The binder covers an arginine-rich surface on an endonuclease from candidate phyla bacteria, made up of helix faces and the neighbouring strands and loops.

Target sequence: MKEEYRVYVLYSEGLKQTYTGHTGSLDRRLFRHNNGLEKSTKHGAPWILIYEEPFSTRTEAIKKEKELKTGKGRDFLKSFRPGSPPRRTKD

Starting design, a 91-residue minibinder: LSGLSFEELKNAYFAGVEVFIQALKEGLGVKITEETEDEFDRMFGNYEDYEAVERSYRLVRELFDRFPEGFKVKVRVLLEVMKEIMRRLAQ

Computed backbone of the complex, before any changes:
């Protein structure tokens, strides 16, 4: 398996907020977030996935997660929120 | 089960995994920590890989007789969902 971890960003339209995390299974974590099983996000459900990026190691995923939680990371993520103008993907 | 969409089957699978984890916690006294949640992500998250689901199926079956009767009915549902996933992956 080349990619065992993912960094992901969720958006809550109700709260107008993002949540950033990492996981060994994106599908299980999305299930938990949207079923109120994660304390940090249960008040903002439903959450939608707006960004994901795969990594080979947990350490790399954590490093990217911390980067996305900075002001620079938030600027990068602006165009991924619902209602942002569509962009042609660069990658 | 054969009439479920893939999305419905996936939701039933992850719901069943949460019941299994609760049965470990309440039925067998297993302590659930952030480390064990990461292990569950890896163990149950690769539901599109036949061998991964087969390993998880064998684990759940191995523990099945040890659960209190109140959990067995719901955990058997997970076992049936896992069998259906494996059937579809083998097509």
């Amino acid at each position: 398996m080349k990619e065992e971890y993912r960094v992901y960003v969720l958006y809550s339209e109700g709260l107008k907020q993002t949540y950033t995390g990492h996981t060994g299974s994106l599908d299980r974590r999305l299930f938990r977030h949207n079923n109120g099983l994660e304390k940090s996000t249960k008040h903002g459900a439903p959450w939608i996935l707006i960004y994901e990026e795969p990594f080979s190691t947990r350490t790399e995923a954590i490093k990217k997660e911390k980067e996305l939680k900075t002001g620079k990371g938030r600027d990068f993520l602006k165009s991924f929120r619902p209602g942002s103008p569509p962009r042609r993907t660069k990658d | 089960l054969s009439g479920l969409s893939f999305e419905e089957l996936k939701n039933a699978y992850f719901a069943g995994v949460e019941v299994f984890i609760q049965a470990l916690k309440e039925g067998l006294g297993v302590k659930i920590t952030e480390e064990t949640e990461d292990e569950f992500d890896r163990m149950f998250g690769n539901y599109e890989d036949y061998e991964a689901v087969e390993r998880s199926y064998r684990l759940v079956r191995e523990l099945f007789d040890r659960f209190p009767e109140g959990f067995k009915v719901k955990v058997r549902v997970l076992l049936e969902v896992m069998k259906e996933i494996m059937r579809r992956l083998a097509q």

The binder's first helix sets Phe14 and Glu18 against the target helix bearing Arg28, Phe31 and Arg32. Its second helix offers acidic side chains to target Arg28, Arg29 and Arg58. Nothing here is measured: all structures and outcomes are computed predictions. Each trial modifies the running best, initially the starting design.

## Trial 1

The binder receives p.Asp38Gln and p.Asn46Arg. Asp38, in the second helix, forms salt bridges with target Arg29 and Arg58; loop residue Asn46 has no lasting target contact. In this variant, the binder's predicted hold is stronger, and both replacements carry forward.

Gln38 hydrogen-bonds to the target's His22 backbone and rests against Arg58, while Arg46 pairs with target Glu4. Binder Glu34, Glu35 and Glu37 gain bridges to target Arg29, Arg58 and Arg32, respectively, perhaps compensating for the lost aspartate. Neither replacement can be credited alone.

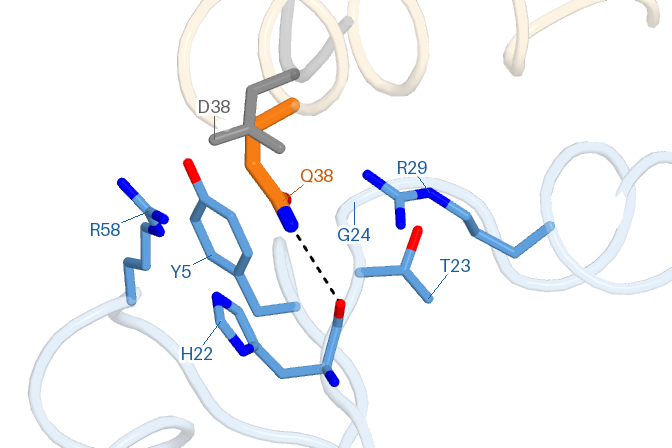
The p.Asp38Gln site, with the old side chain gray, the new one orange, and target residues including His22, Arg29 and Arg58 blue. These views use one predicted model apiece and draw its polar contacts as dashes; the text goes by what most predictions agree on, which may be fewer bonds.

## Trial 2

The replacement p.Leu63Phe alters a third-helix residue with no stable target contact. It weakens predicted affinity and is dropped.

Phe63 makes no stable contact either, yet binder Glu34 and Glu37 each lose a bridge. The larger ring may disturb helix packing.

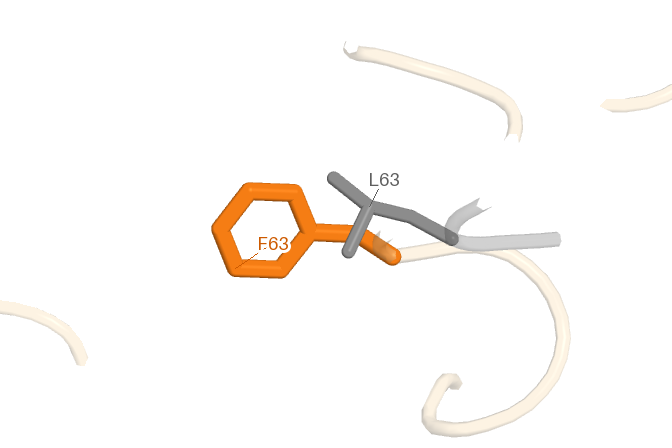
The p.Leu63Phe site, with no target residue near enough to draw.

## Trial 3

Here p.Asn11Leu accompanies p.Glu35Arg. First-helix Asn11 grazes target Phe31, and Glu35 pairs with target Arg58. Against the running best, the computed outcome is negative for binding; neither is kept.

Leu11 settles against Phe31, but Arg35 finds no partner and binder Gln38 loses its backbone hydrogen bond to the target. A positive charge near Arg58 plausibly outweighs the added packing.

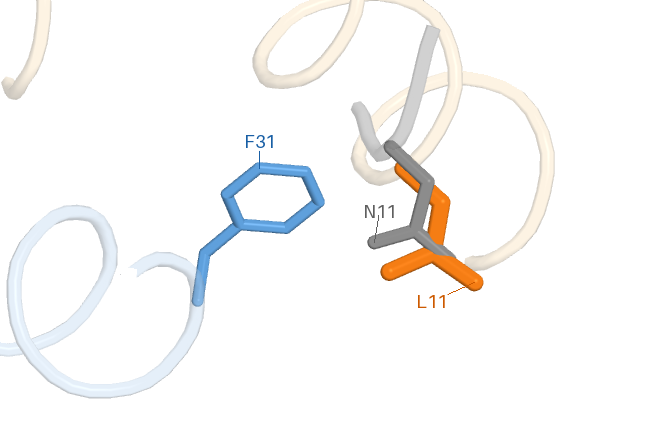
The p.Asn11Leu site beside target Phe31.

## Trial 4

The replacement p.Glu34Lys reverses a second-helix charge paired with target Arg29. The variant's modelled hold is weaker, so Glu34 stays.

Lys34 has no steady partner, and binder Glu37 and Gln38 also lose interactions. Lysine probably suits this positively charged patch poorly.

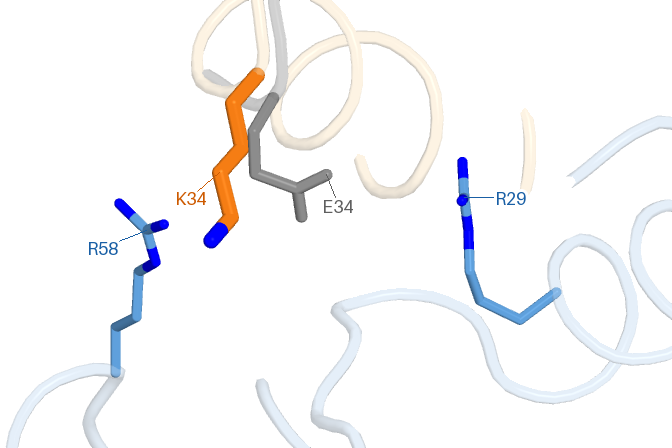
The p.Glu34Lys site with target Arg29 and Arg58.

## Trial 5

This trial combines p.Asn11Lys with p.Gln38Asp. Asn11 brushes target Phe31, while Gln38 meets target His22 and Arg58. The pair lowers expected affinity and is set aside.

Lys11 remains peripheral. Asp38 bridges to Arg58, but binder Glu34 and Glu35 lose their bridges. The clustered acids may compete for the same arginines, although Lys11 could also contribute.

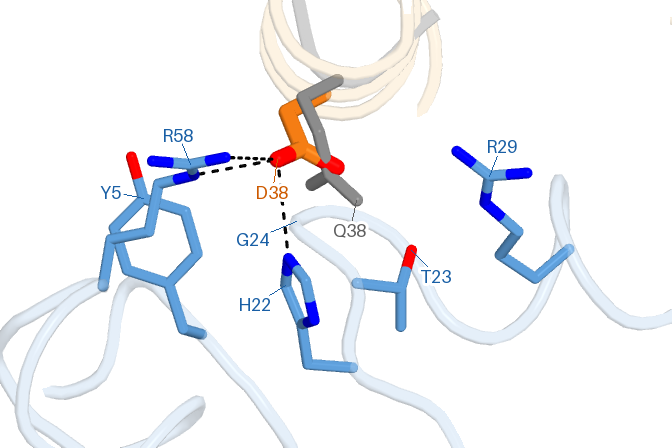
The p.Gln38Asp site with target residues including His22, Arg29 and Arg58.

## Trial 6

The second helix receives p.Glu35Gln and p.Phe40Asp. Glu35 bridges to target Arg58, and Phe40 skims target Arg28. The computed effect on binding is negative, leaving the running best in place.

Neutral Gln35 loses the bridge, while Asp40 only skims Arg28. Binder Glu37 loses its grip on Arg28 and approaches the like-charged target Glu38. Lost attraction and added repulsion may both matter.

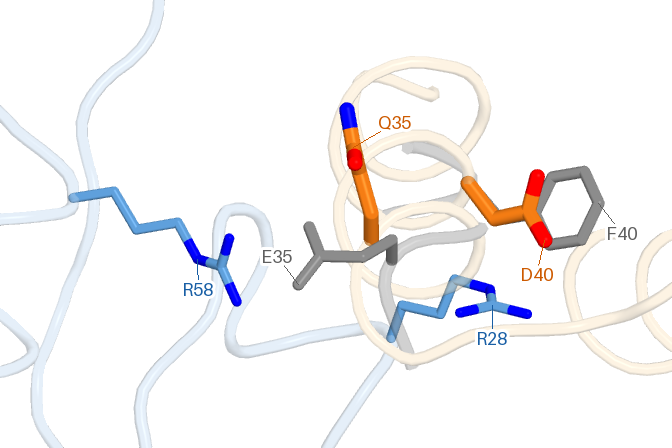
The p.Glu35Gln and p.Phe40Asp sites with target Arg28 and Arg58.

## Trial 7

Further along that helix come p.Arg42Val and p.Met43Ile. Arg42 pairs with target Glu4 and leans on target Tyr5; Met43 has no lasting target contact. In this variant, the predicted hold is stronger, and both join the running best.

Val42 keeps the Tyr5 contact, and Ile43 makes none. Binder Arg46 gains a hydrogen bond to the target's Gly24 backbone, although the bridges from binder positions 34 and 42 disappear. A compact side chain may fit better beside Tyr5, but the two effects are not separated.

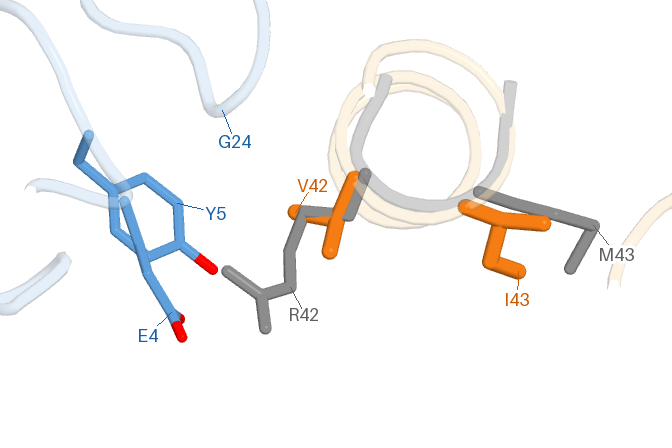
The p.Arg42Val and p.Met43Ile sites with target Glu4, Tyr5 and Gly24.

## Trial 8

Here p.Glu18Asp accompanies p.Tyr47Phe. Glu18 bridges target Arg28 and Arg32 and lies against target Leu37; loop residue Tyr47 hydrogen-bonds to target Asp27. The pair greatly weakens predicted affinity and is dropped.

Asp18 keeps both bridges but loses the packing against Arg32 and Leu37. Phe47 still touches Asp27 but lacks the bonding hydroxyl. Either loss could explain the result.

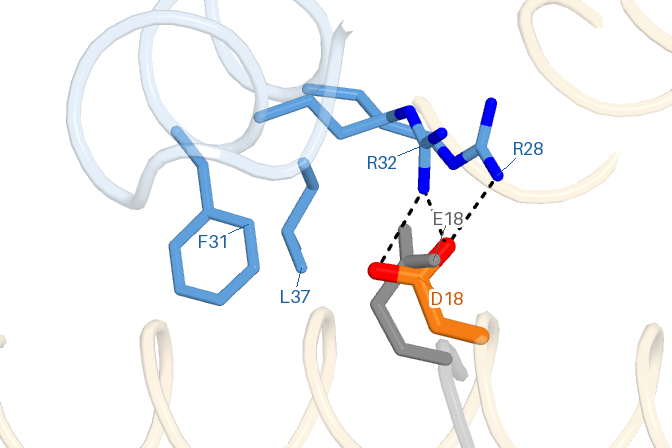
The p.Glu18Asp site with target Arg28, Phe31, Arg32 and Leu37.

## Trial 9

The replacements are p.Phe14Asp and p.Glu35Asp. Phe14 nestles against target Asp27, Arg28 and Phe31, while Glu35 pairs with target Arg58. Against the running best, the computed outcome is strongly negative for binding; neither is kept.

Asp35 preserves its bridge, whereas Asp14 touches only Phe31. Exchanging a broad aromatic surface for an acid near Asp27 is the likelier cause.

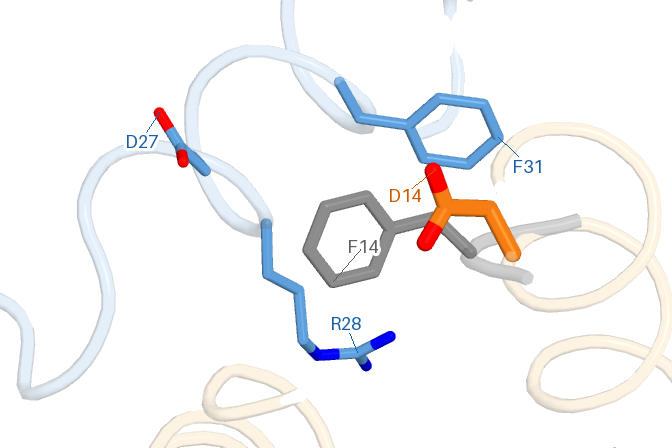
The p.Phe14Asp site with target Asp27, Arg28 and Phe31.

## Trial 10

The replacement p.Gly27Ser alters a position in the binder's first helix without steady target contact. The variant's modelled hold is stronger, and it becomes the running best.

Ser27 makes no steady contact either, but binder Glu34 regains target Arg29 and binder Gln38 adds a hydrogen bond to target His22. Serine is less flexible than glycine and may steady the fold, an indirect effect the contacts cannot establish.

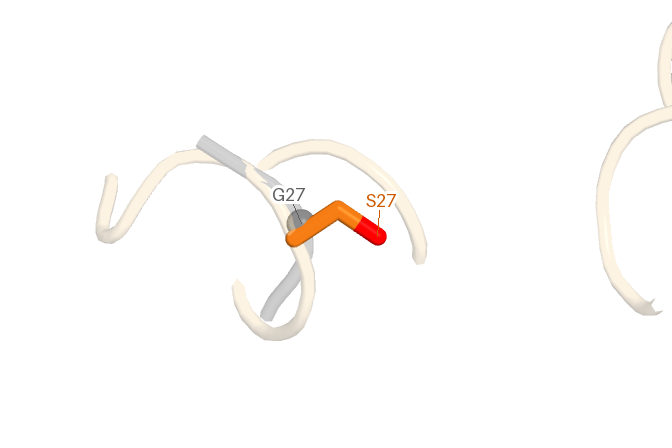
The p.Gly27Ser site, with no target residue near enough to draw.

## Trial 11

At the end of the second helix, p.Gly45Leu replaces a glycine that makes a backbone hydrogen bond with target Ser25. It sharply lowers expected affinity, so Gly45 stays.

Leu45 keeps that bond and presses against target Arg28. Binder Glu37 loses its backbone bond with Arg28, and binder Glu34 switches from target Arg29 to Arg58. The added bulk seems to shift the helix.

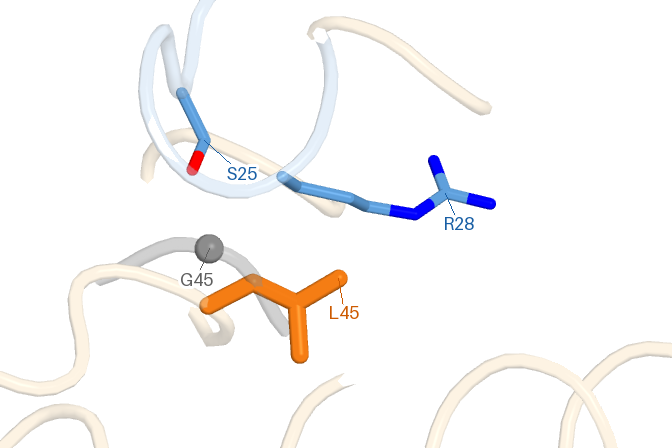
The p.Gly45Leu site with target Ser25 and Arg28.

## Trial 12

This trial combines p.Glu18Met with p.Gln38Asp. Glu18 engages target Arg28, Arg32 and Leu37; Gln38 engages target His22 and Arg58. The computed effect on binding is strongly negative, and both are discarded.

Met18 retains only the Leu37 contact. Asp38 bonds to His22 and bridges target Arg29 and Arg58, while binder Glu34 and Glu35 again lose their bridges. Removing the charge at position 18 probably adds to the cost of that exchange.

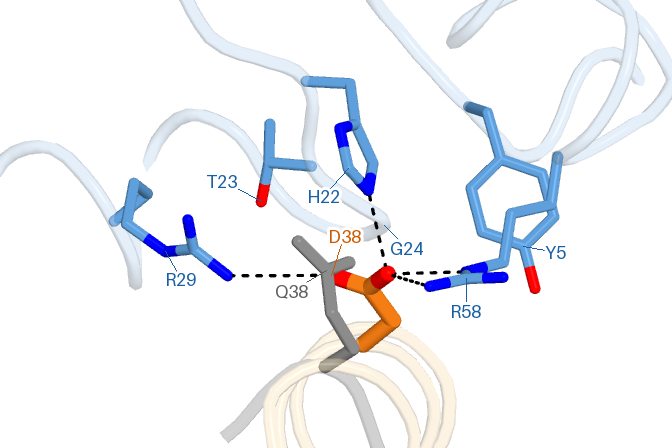
The p.Gln38Asp site with target residues including His22, Arg29 and Arg58.

## Trial 13

The binder receives p.Phe14Ile and p.Phe40Trp. Phe14 covers target Asp27, Arg28 and Phe31, whereas Phe40 only grazes Arg28. In this variant, the predicted hold is much weaker; neither is kept.

Ile14 no longer reaches Arg28, Trp40 remains marginal, and binder Gly45 loses its bond to target Ser25. Alongside trial 9, this suggests that position 14 needs the ring's shape, though neither trial isolates it.

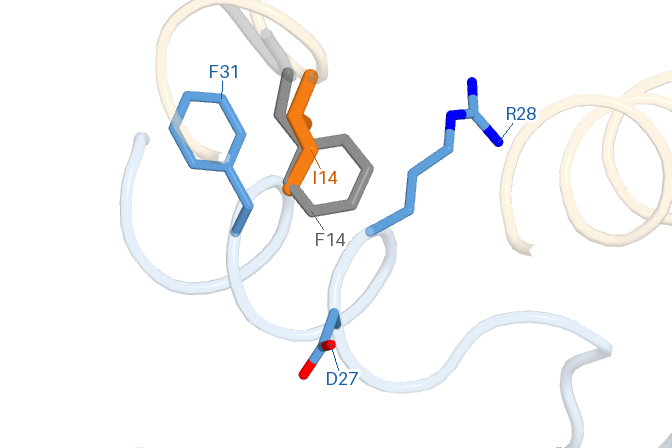
The p.Phe14Ile site with target Asp27, Arg28 and Phe31.

## Trial 14

Here p.Asn11Ile accompanies p.Glu34Asp. Asn11 brushes target Phe31; Glu34 pairs with target Arg29 while lying near target Glu38. The pair weakens predicted affinity and is dropped.

Ile11 adds no firm contact, Asp34 has no steady partner, and binder Gln38 loses a bond to target His22. Aspartate may be too short to reach Arg29.

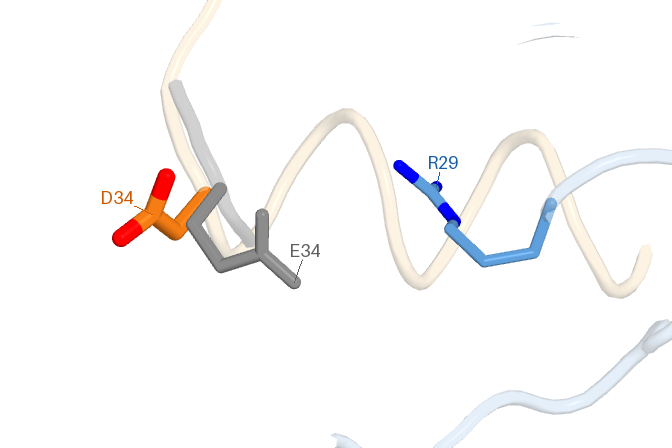
The p.Glu34Asp site with target Arg29.

## Trial 15

The replacements are p.Ala15Leu and p.Arg46Glu. First-helix Ala15 skims target Phe31, and Arg46 now only brushes target Glu4 and Gly24. Against the running best, the computed outcome is negative for binding; both are discarded.

Leu15 still only skims Phe31, Glu46 grazes target Lys2, and binder Gly45 loses its backbone bond. An acid near Glu4 may unsettle the binder's loop.

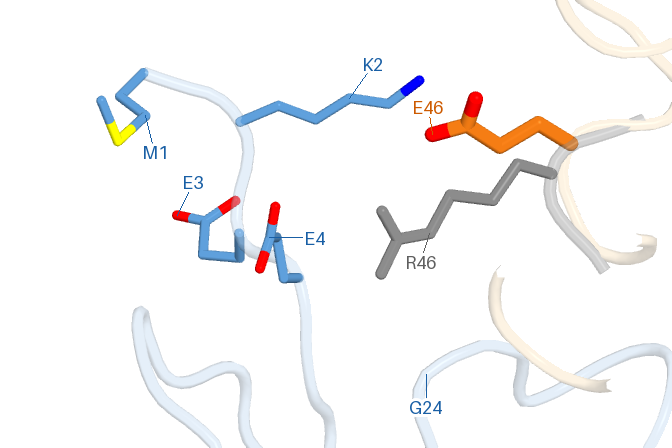
The p.Arg46Glu site with target residues including Lys2, Glu4 and Gly24.

## Trial 16

This trial combines p.Asn11Lys with p.Val42Arg. Asn11 lightly touches target Phe31, as Val42 now does target Tyr5 and Gly24. The variant's modelled hold is weaker, and the running best stands.

Both new side chains make only glancing contacts, and Arg42 does not recover its bridge to target Glu4. Binder Asp41 gains packing, but Gly45 loses its bond, possibly the greater cost.

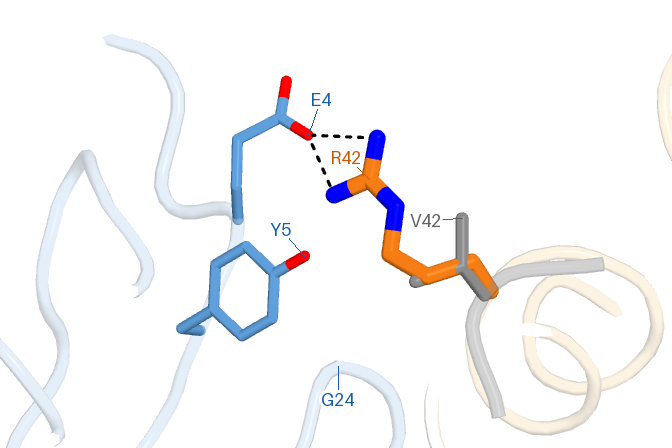
The p.Val42Arg site with target Glu4, Tyr5 and Gly24.

## Trial 17

The replacement p.Gly45Arg puts a long, charged side chain where glycine bonds with target Ser25. It lowers expected affinity and is not kept.

Arg45 hydrogen-bonds to the backbones of target Glu4 and Gly24 and rests against Ser25, but the original bond disappears and binder Gln38 loses its packing against target His22. As with leucine, bulk here may alter how the helix sits.

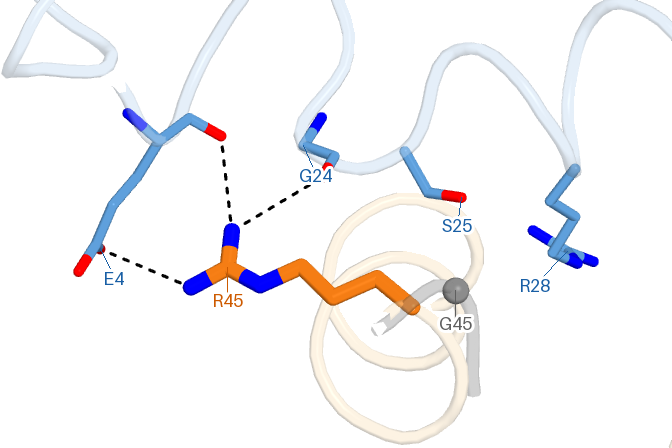
The p.Gly45Arg site with target Glu4, Gly24, Ser25 and Arg28.

## The resulting design

The overall best comes from trial 10 and carries p.Gly27Ser, p.Asp38Gln, p.Arg42Val, p.Met43Ile and p.Asn46Arg. It is predicted to bind far better than the start, with a confidently modelled interface.

Final sequence: LSGLSFEELKNAYFAGVEVFIQALKESLGVKITEETEQEFDVIFGRYEDYEAVERSYRLVRELFDRFPEGFKVKVRVLLEVMKEIMRRLAQ

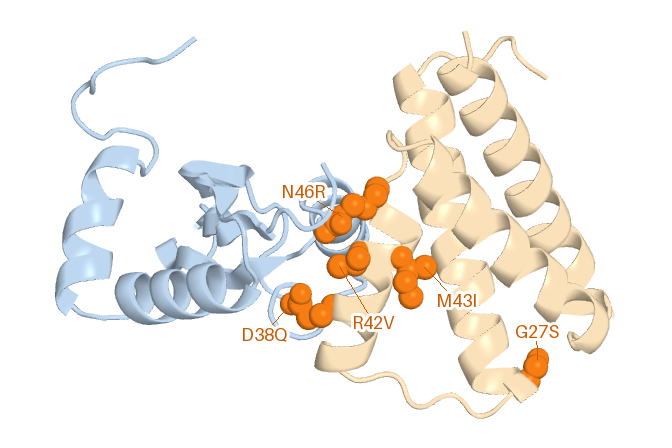
The whole final complex, with the target pale blue, the binder pale orange, and side chains that differ from the start as orange spheres.

## What this target wants

The predictions favor an aromatic anchor beside well-placed acids. Binder Phe14 covers target Asp27, Arg28 and Phe31, while binder Glu18 supplies both charge and reach. Binder Glu34, Glu35, Glu37 and Asp41 engage the target's arginines. Among these acids, neutral Gln38 bonds to target His22, and further along, binder Tyr47 offers its hydroxyl to target Asp27.

Single replacements support serine at binder position 27, glutamate over lysine at 34, glycine at 45 and leucine over phenylalanine at 63. Other preferences, including Val42, Ile43 and Arg46, rest on paired replacements or contacts alone.

The predictions argue against positive charge at binder positions 34 and 35, shorter acids at 18 and 34, another acid at 38, loss of the ring at 14, and bulk at 45, even where it brings new contacts.